# Swap by swap: a minibinder against a haloacid dehalogenase superfamily protein

Target, a haloacid dehalogenase superfamily protein from Eubacteriales: MKGAIFDIDGTLLDSMSMWDHAGEWYLARLGIKAEPGLGRRLLPMSMEQAARYMREQYCLAQTEAEIVSGVEETVSRYYRDEVLPKAGVAEFLNQLEKHGFVMAAATSSSRKEVEAALSRCGLKAFFRHIFTCTEVGAGKDRPDIYYEALSCLGTEKTRTWVFEDALHAAVTAKHAGFAVAGVYDEASGMDQEALKKISDYYLKDFKDFPAFYRIASGAGE

Starting minibinder, 86 residues: MREDYRELLRAADRIAVFFLRRVEKTDSEEVKERLLEEFEKEIDKVVEKFEEVLSKVEPSEDIEQLARSFYREIKRKRFRMRLAVS

The predicted pose of the binder on its target:
């Protein structure tokens, strides 16, 4: 029996870049056009520093606290209501299911947000269970979340694939004995080469299920 | 530099899990606010260490991309903590 454990943000959902746009989107809700490059300017700032900058730069009437809350609301709405799956995800998961894979999700994000996004994208039903780092009590520098998912799936560890875009999580899964499918995410930056190197398979996108299955089945050549 | 980046992100992950779990165990708004304050102090220490390491490396497009990746992960953790408190 074959298993797959999926990371969500940066793996199945194209969600990591939303932080490049959060301020711009907030200002747009106020009817204000952001300066070019605002996202890059705000990115190294704390939430309070970013709110102060926007308040001063755009002469906002809102307090800094209201601006922080408004940006958070903007990001939350985007995640639940607008974020899209990576290219080819829905068909890839459908093909996994047809080929006898049982699937679980393993996320460092909140259950509520992830369930909402996956339901809207029509993907939640593919997963036997969604595990969160918070509920498990360990981050992805430890294998605990992957072991919880493995136990739920009831599959052999060496035939259970962990799909991850984050190098540190992929390393954890690899060292724990899982097969690792590294997933491209533009936001991962310089870790992409290292991720390719440690992965048993690397996906630029989810469009080529046959290529993955050839490796995962051990029957293809 | 890449080793420092990875160690600091792992530290941020551990901080986030530690505080998020404790926020979920309480109904007290006062305790939640204190947990948020403590979380932000610990995260600020991680960011300060990253910026110290960054200041000792020559600027390049590769280093700038690494820094952006780091800051995105930090913002993600801060967002999750604030959502949990609210």
């Amino acid at each position: 029996m074959k298993g797959a454990i999926f990371d969500i943000d940066g793996t199945l959902l194209d969600s990591m870049s939303m932080w490049d746009h959060a301020g711009e989107w907030y200002l747009a809700r106020l009817g204000i056009k952001a300066e070019p490059g605002l996202g890059r300017r705000l990115l190294p700032m704390s939430m309070e520093q970013a709110a102060r900058y926007m308040r001063e730069q755009y002469c906002l009437a809102q307090t800094e606290a209201e601006i922080v809350s408004g940006v958070e609301e903007t990001v939350s709405r985007y995640y639940r209501d607008e974020v899209l799956p990576k290219a080819g995800v829905a068909e890839f998961l459908n093909q996994l299911e047809k080929h006898g894979f049982v699937m679980a999700a393993a996320t460092s994000s909140s259950r509520k947000e992830v369930e909402a996004a996956l339901s809207r994208c029509g993907l939640k039903a593919f997963f036997r269970h969604i595990f969160t780092c918070t509920e498990v009590g360990a981050g992805k520098d430890r294998p605990d979340i992957y072991y919880e998912a493995l136990s739920c799936l009831g599959t052999e560890k060496t035939r259970t694939w962990v799909f991850e875009d984050a190098l540190h999580a992929a390393v954890t899964a690899k060292h724990a004995g899982f097969a690792v499918a590294g997933v491209y995410d533009e936001a991962s930056g310089m870790d992409q080469e290292a991720l390719k190197k440690i992965s048993d398979y690397y996906l630029k996108d989810f469009k080529d299920f046959p290529a993955f299955y050839r490796i995962a089945s051990g029957a293809g050549e | 530099m890449r080793e420092d980046y990875r160690e600091l992100l792992r530290a941020a992950d551990r901080i986030a899990v530690f505080f998020l779990r404790r926020v979920e165990k309480t109904d007290s708004e006062e305790v939640k606010e204190r947990l948020l304050e403590e979380f932000e102090k610990e995260i600020d220490k991680v960011v300060e260490k990253f910026e110290e390491v960054l200041s000792k490396v020559e600027p390049s497009e590769d280093i700038e991309q690494l820094a952006r990746s780091f800051y995105r992960e930090i913002k993600r953790k801060r967002f999750r903590m604030r959502l949990a408190v609210s």

The binder met the target with two helices. Helix 1 ran from target Met190 and Asp191, past Leu167, His168 and Asp141, to Thr134. Helix 3 covered the target's nonpolar Trp19, Leu43 and Pro44 and offered arginines to its acidic Asp9, Asp20, Glu48 and Glu72.

All structures and binding changes here were computed, not measured. Each candidate was built on and compared with the baseline, meaning the best design up to that point.

## Y71S/R82V

Binding-wise, Y71S/R82V was predicted to be impaired. Binder Tyr71 had rested against target Leu43 and Pro44, whereas serine reached only Leu43. Binder Val82 touched target Met47 and Val68 but lacked the arginine's salt bridges to Glu48 and Glu72. Either loss could have been responsible.

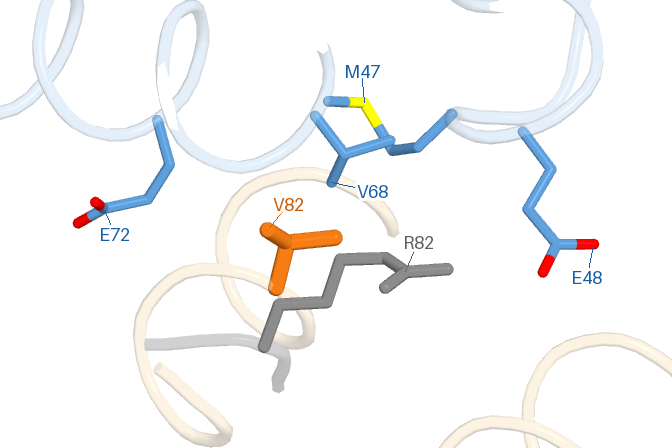
R82V beside target Met47, Glu48, Val68 and Glu72, with the old side chain gray, the new one orange and target residues blue. Dashes in these pictures mark polar contacts in a single prediction; a bond that most other predictions lack is treated as absent in the text.

## L66V/Y71W

The computed binding call for L66V/Y71W was no change. Valine kept the leucine's contact with target Met190, and tryptophan covered target Leu43 and Pro44 as tyrosine had. The larger ring found no additional partner.

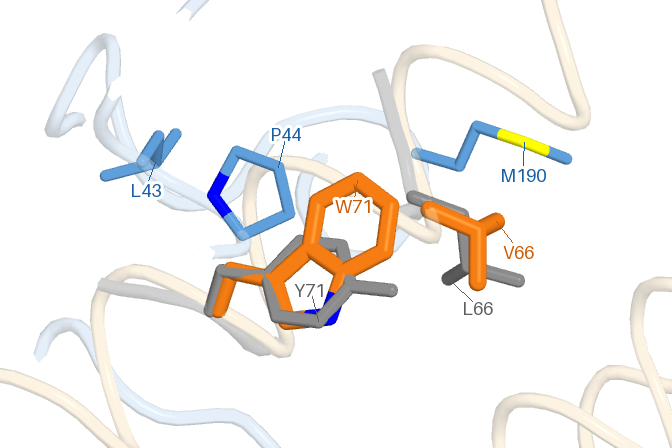
Y71W and L66V with target Leu43, Pro44 and Met190.

## E24D

The E24D variant was expected to bind about as well as the baseline. Shortening this helix 1 side chain by one carbon ended its steady contact with target Thr134, which suggests that contact was worth little.

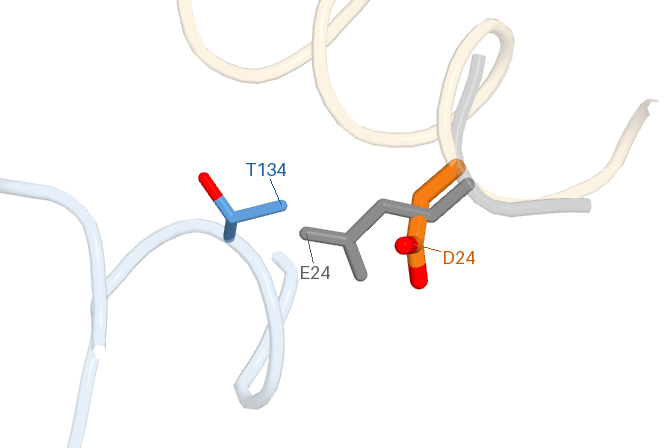
E24D near target Thr134.

## R6V

The modelled effect of R6V on binding was an improvement, making it the new baseline. On helix 1, Arg6 had touched target Leu167 and paired with Asp191. Valine lay against both Leu167 and His168, while binder Arg2 took over the salt bridge and gained contacts with target Leu167 and Ala194. A compact nonpolar group probably suited this patch, especially with a neighbor supplying the charge.

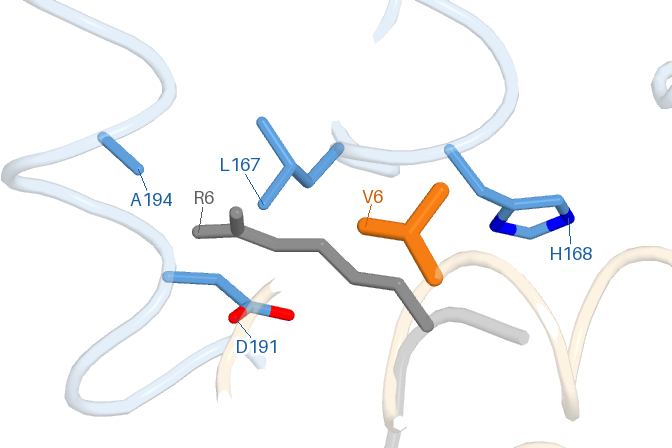
R6V with target Leu167, His168, Asp191 and Ala194.

## V17F/R72W

In predicted binding, V17F/R72W was severely impaired. Binder Trp72 added contacts with target Met16 and Ser17 but traded the salt bridge to Asp20 for a hydrogen bond. On helix 1, Phe17 lost the valine's contact with target Cys133, and binder Arg21 let go of target Thr134 and Gly137. Either bulky ring may have disturbed the fit.

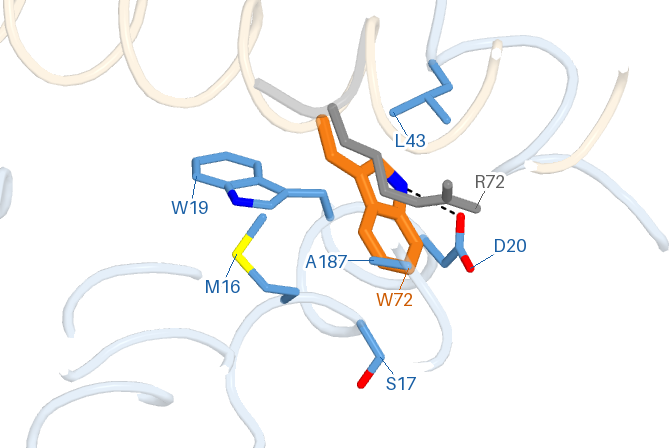
R72W among target Met16, Ser17, Asp20, Leu43 and Ala187.

## S69Y/E73H

For S69Y/E73H, the predicted binding call was no change. On helix 3, Tyr69 touched target Ser188 as serine had, and position 73 went from grazing target Met16 and Ala166 to grazing His168. Binder Arg2 and Val6 lost target Leu167, and Arg2 also lost Ala194, at no evident net cost.

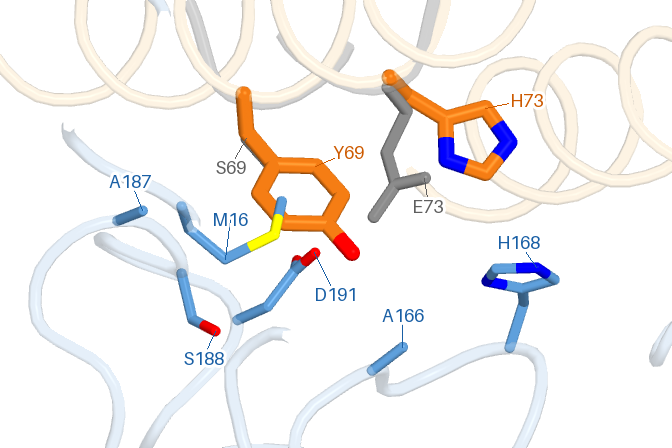
S69Y and E73H with target Met16, Ala166, His168 and Ser188.

## Y71F

The Y71F variant was predicted to bind much like the baseline. Phenylalanine still lay across target Leu43 and Pro44, so this nonpolar patch apparently had no need of the tyrosine hydroxyl.

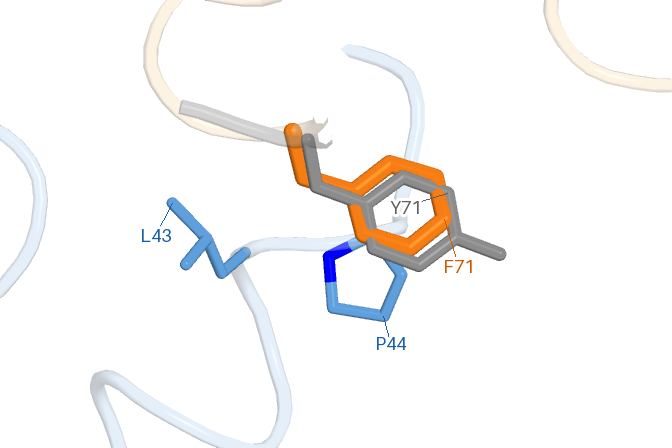
Y71F against target Leu43 and Pro44.

## I63V/R80P

The computed effect of I63V/R80P on binding was neutral. Binder Val63 brushed target Met190, where isoleucine had made no steady contact. Binder Pro80 only skimmed the target loop from Ser108 to Ser110, losing the arginine's hydrogen bond to the Ser108 backbone, and binder Arg76 lost its salt bridge to target Asp9. Proline also tends to strain helices, so the contacts do not explain this tolerance.

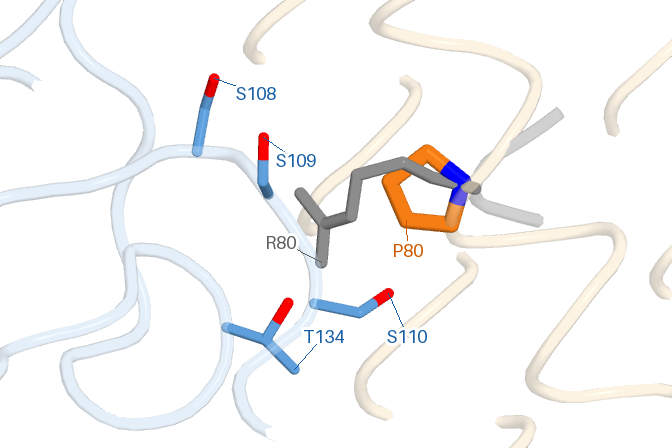
R80P with target Ser108, Ser109 and Ser110.

## S69L

Binding-wise, S69L was modelled as impaired. Leucine kept target Ser188 and added Asp191, while binder Arg2 and Val6 lost target Leu167. Those losses also accompanied the neutral S69Y/E73H, so they are a poor explanation. Placing a greasy side chain against the charged Asp191 may have been the cost.

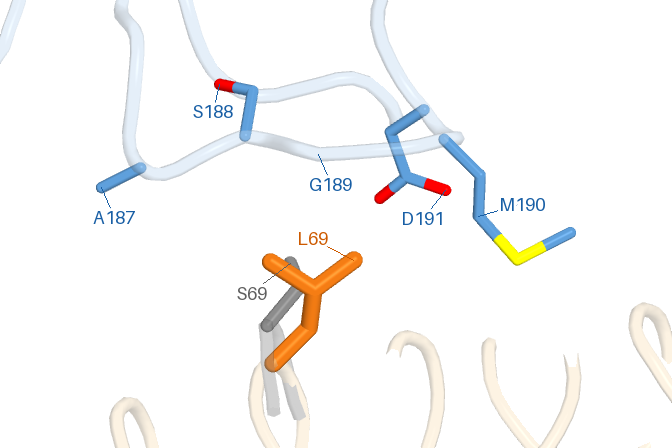
S69L beside target Ser188, Met190 and Asp191.

## R72L/S86Y

The modelled binding call for R72L/S86Y was no change. Binder Leu72 kept target Leu43 and Ala187 and added Trp19, but gave up the Asp20 salt bridge. Binder Arg68 plausibly compensated by pairing with Asp20 and leaving the like-charged target Arg40. Neither residue at binder position 86 made steady contact.

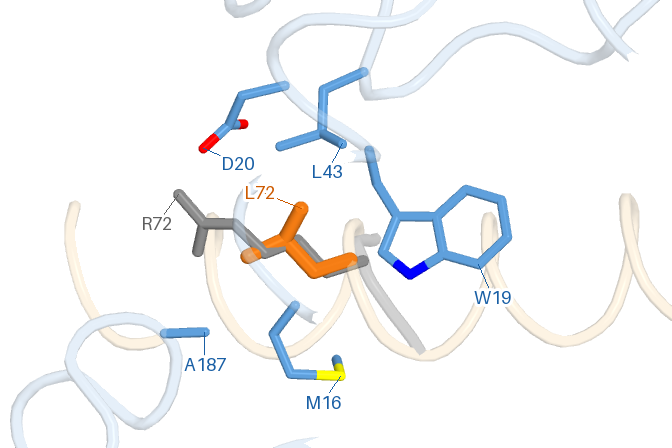
R72L among target Trp19, Asp20, Leu43 and Ala187.

## S86N

The S86N variant was expected to bind about as avidly as the baseline. Asparagine gave the previously unengaged binder terminus a hydrogen bond to target Glu72, while binder Glu24 lost target Thr134. A bond at a chain end may gain little over bonding to water.

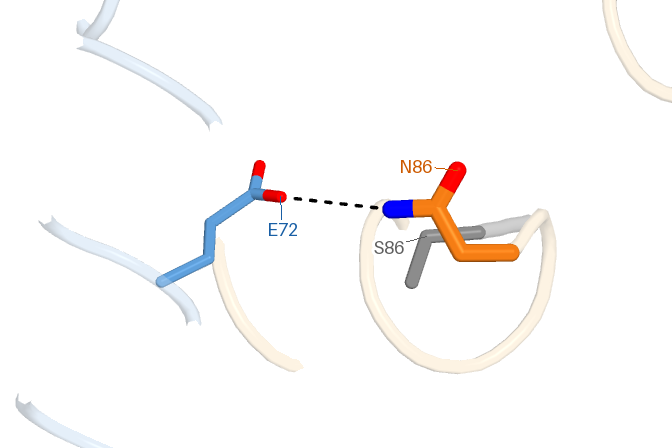
S86N near target Glu72.

## R82Y

Judged against the baseline, the predicted effect of R82Y on binding was neutral. Tyrosine retained the arginine's contacts with target Met47, Val68 and Glu72 without the Glu48 salt bridge, suggesting that this charge pair was dispensable.

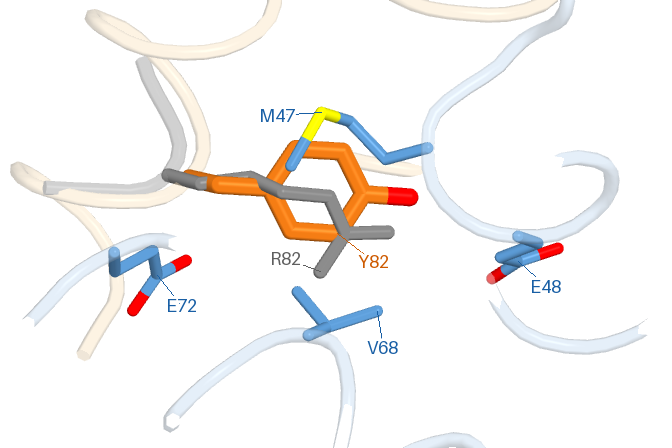
R82Y with target Met47, Glu48, Val68 and Glu72.

## R82E

Computed binding for R82E was unchanged. Glutamate kept target Met47, lost Val68 and the Glu48 bridge, and sat near the like-charged Glu72. A new hydrogen bond from binder Arg76 to target Ser109 may have offset this, or charge at position 82 simply mattered little.

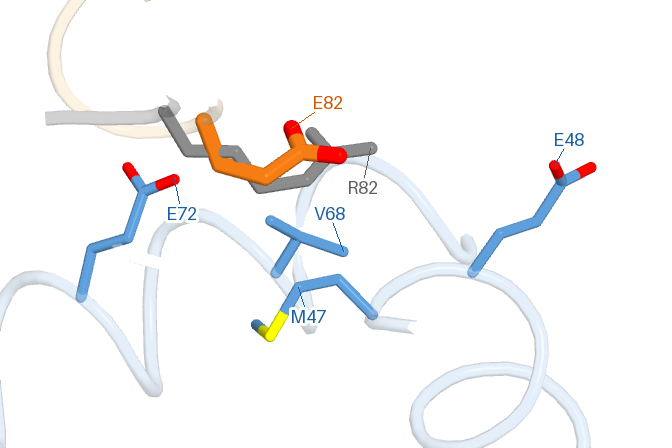
R82E with target Met47, Glu48, Val68 and Glu72.

## R2A/R76Q

The predicted binding call for R2A/R76Q was no change. Binder Ala2 lost all the arginine's partners: target Leu167, Met190, Asp191 and Ala194. Binder Gln76 replaced the salt bridge to target Asp9 and the hydrogen bond to Ser108 with hydrogen bonds to Asp9 and Trp19. The swaps could have been individually harmless or have cancelled out.

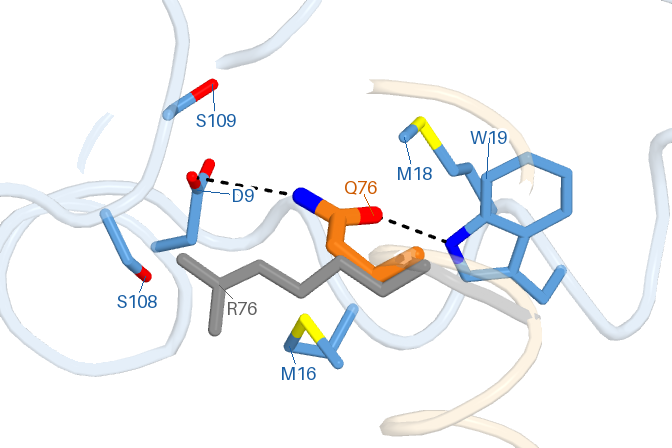
R76Q among target Asp9, Met16, Trp19 and Ser108.

## R2W/F79Y

The R2W/F79Y variant was predicted to bind more avidly than the baseline, and both swaps were carried forward alongside R6V. Binder Trp2 lay against target Leu167 and Ala194, without the arginine's bridge to Asp191. On helix 3, Tyr79 kept the phenylalanine's contacts with target Trp19, Glu72 and Val75 and added a hydrogen bond to Glu113. The broad nonpolar ring and the new hydroxyl are both plausible contributors, but neither was tested alone.

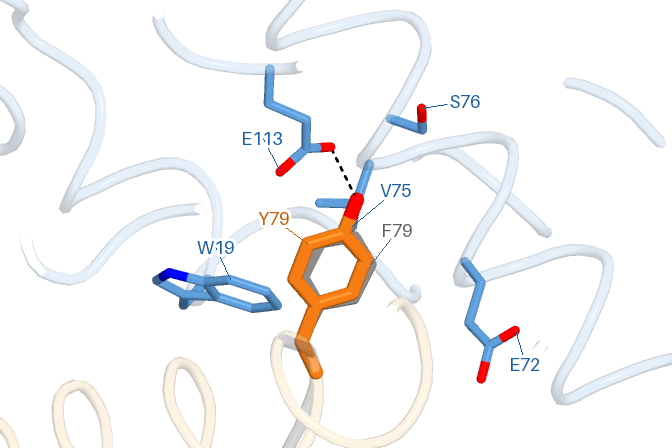
F79Y with target Trp19, Glu72, Val75 and Glu113.

## R10N/D13R

The computed effect of R10N/D13R on binding was a reduction. Binder Arg10 had hydrogen-bonded to target Thr172 and the Asp141 backbone, whereas asparagine only grazed Asp141 and His168. Binder Arg13 kept the aspartate's hydrogen bond to target His168 but left Asp141. Binder Trp2, Tyr5 and Val6 also lost contacts, so a looser helix 1 may have outweighed any relief from separating two acids.

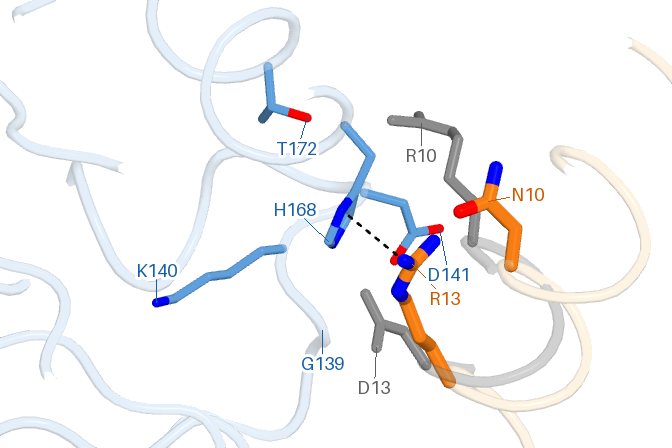
D13R and R10N with target Asp141, His168 and Thr172.

## R10F

Binding-wise, R10F was predicted to be improved, and it became the baseline. Phenylalanine gave up the arginine's hydrogen bonds and settled against target Asp141 and His168, while binder Asp13 gained a hydrogen bond to the backbone of target Lys140. A ring beside the histidine was probably worth more than polar bonds from a long, flexible side chain.

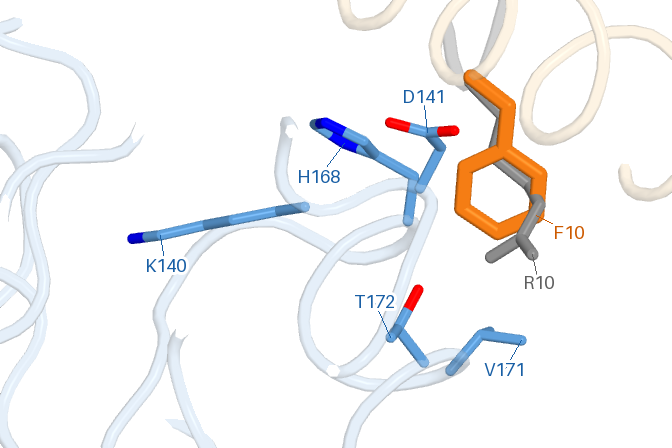
R10F with target Lys140, Asp141, His168 and Thr172.

## L83F

The computed binding call for L83F was no change. Near the end of helix 3, leucine had rested on target Glu113, while phenylalanine only brushed it and Ser76. Binder Tyr79 also lost some contact with Glu113. The extra bulk seemed to find nothing useful to fill.

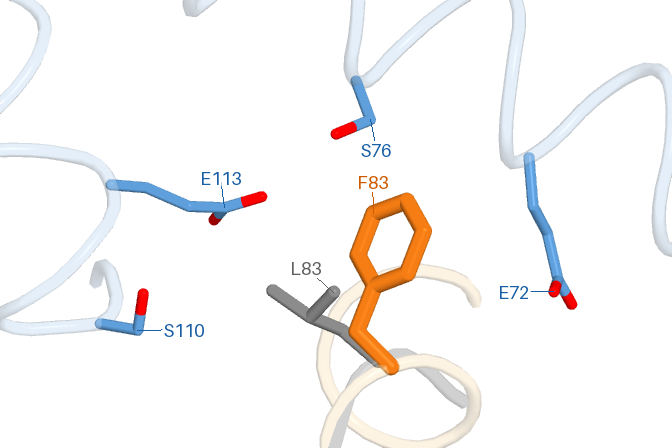
L83F near target Ser76 and Glu113.

## R2W/R6V/R10F/F79Y

The best design combined R2W/R6V/R10F/F79Y and was predicted to bind far better than the start, with a confidently modelled interface.

Its sequence: MWEDYVELLFAADRIAVFFLRRVEKTDSEEVKERLLEEFEKEIDKVVEKFEEVLSKVEPSEDIEQLARSFYREIKRKRYRMRLAVS

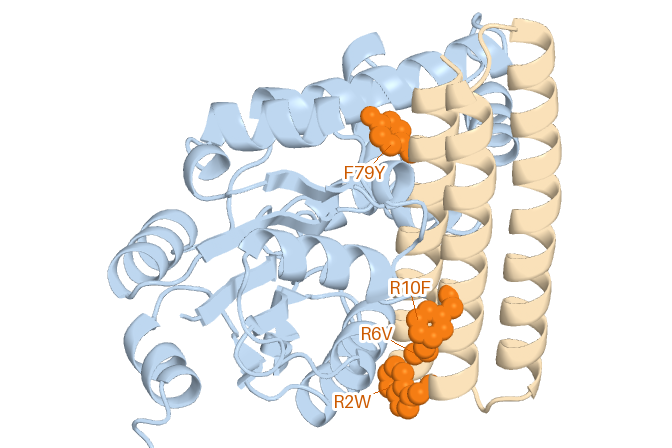
The whole complex, with the target pale blue, the binder pale orange and the R2W/R6V/R10F/F79Y side chains as orange spheres.

## What this target wants from a binder

On helix 1, the predictions favored nonpolar side chains facing target Leu167 and His168. The clearest cases were valine at binder position 6 and phenylalanine at 10, each tested alone. Tryptophan at 2 was favored jointly with tyrosine at 79, whose ring met target Trp19 and Val75 while its hydroxyl reached Glu113.

On helix 3, all three aromatic residues tried at binder position 71 covered target Leu43 and Pro44. Binder Arg72, Arg76 and Arg82 paired with target acids, yet each could be replaced in some candidate without a predicted loss, although binder Arg68 stepped in when Arg72 became leucine.

The predictions argued against leucine at binder position 69 and, most strongly, the added bulk of V17F/R72W. They also disfavored R10N/D13R and Y71S/R82V. Blame within those pairs remains unresolved, but the tolerance of position 82 suggests keeping a ring at 71.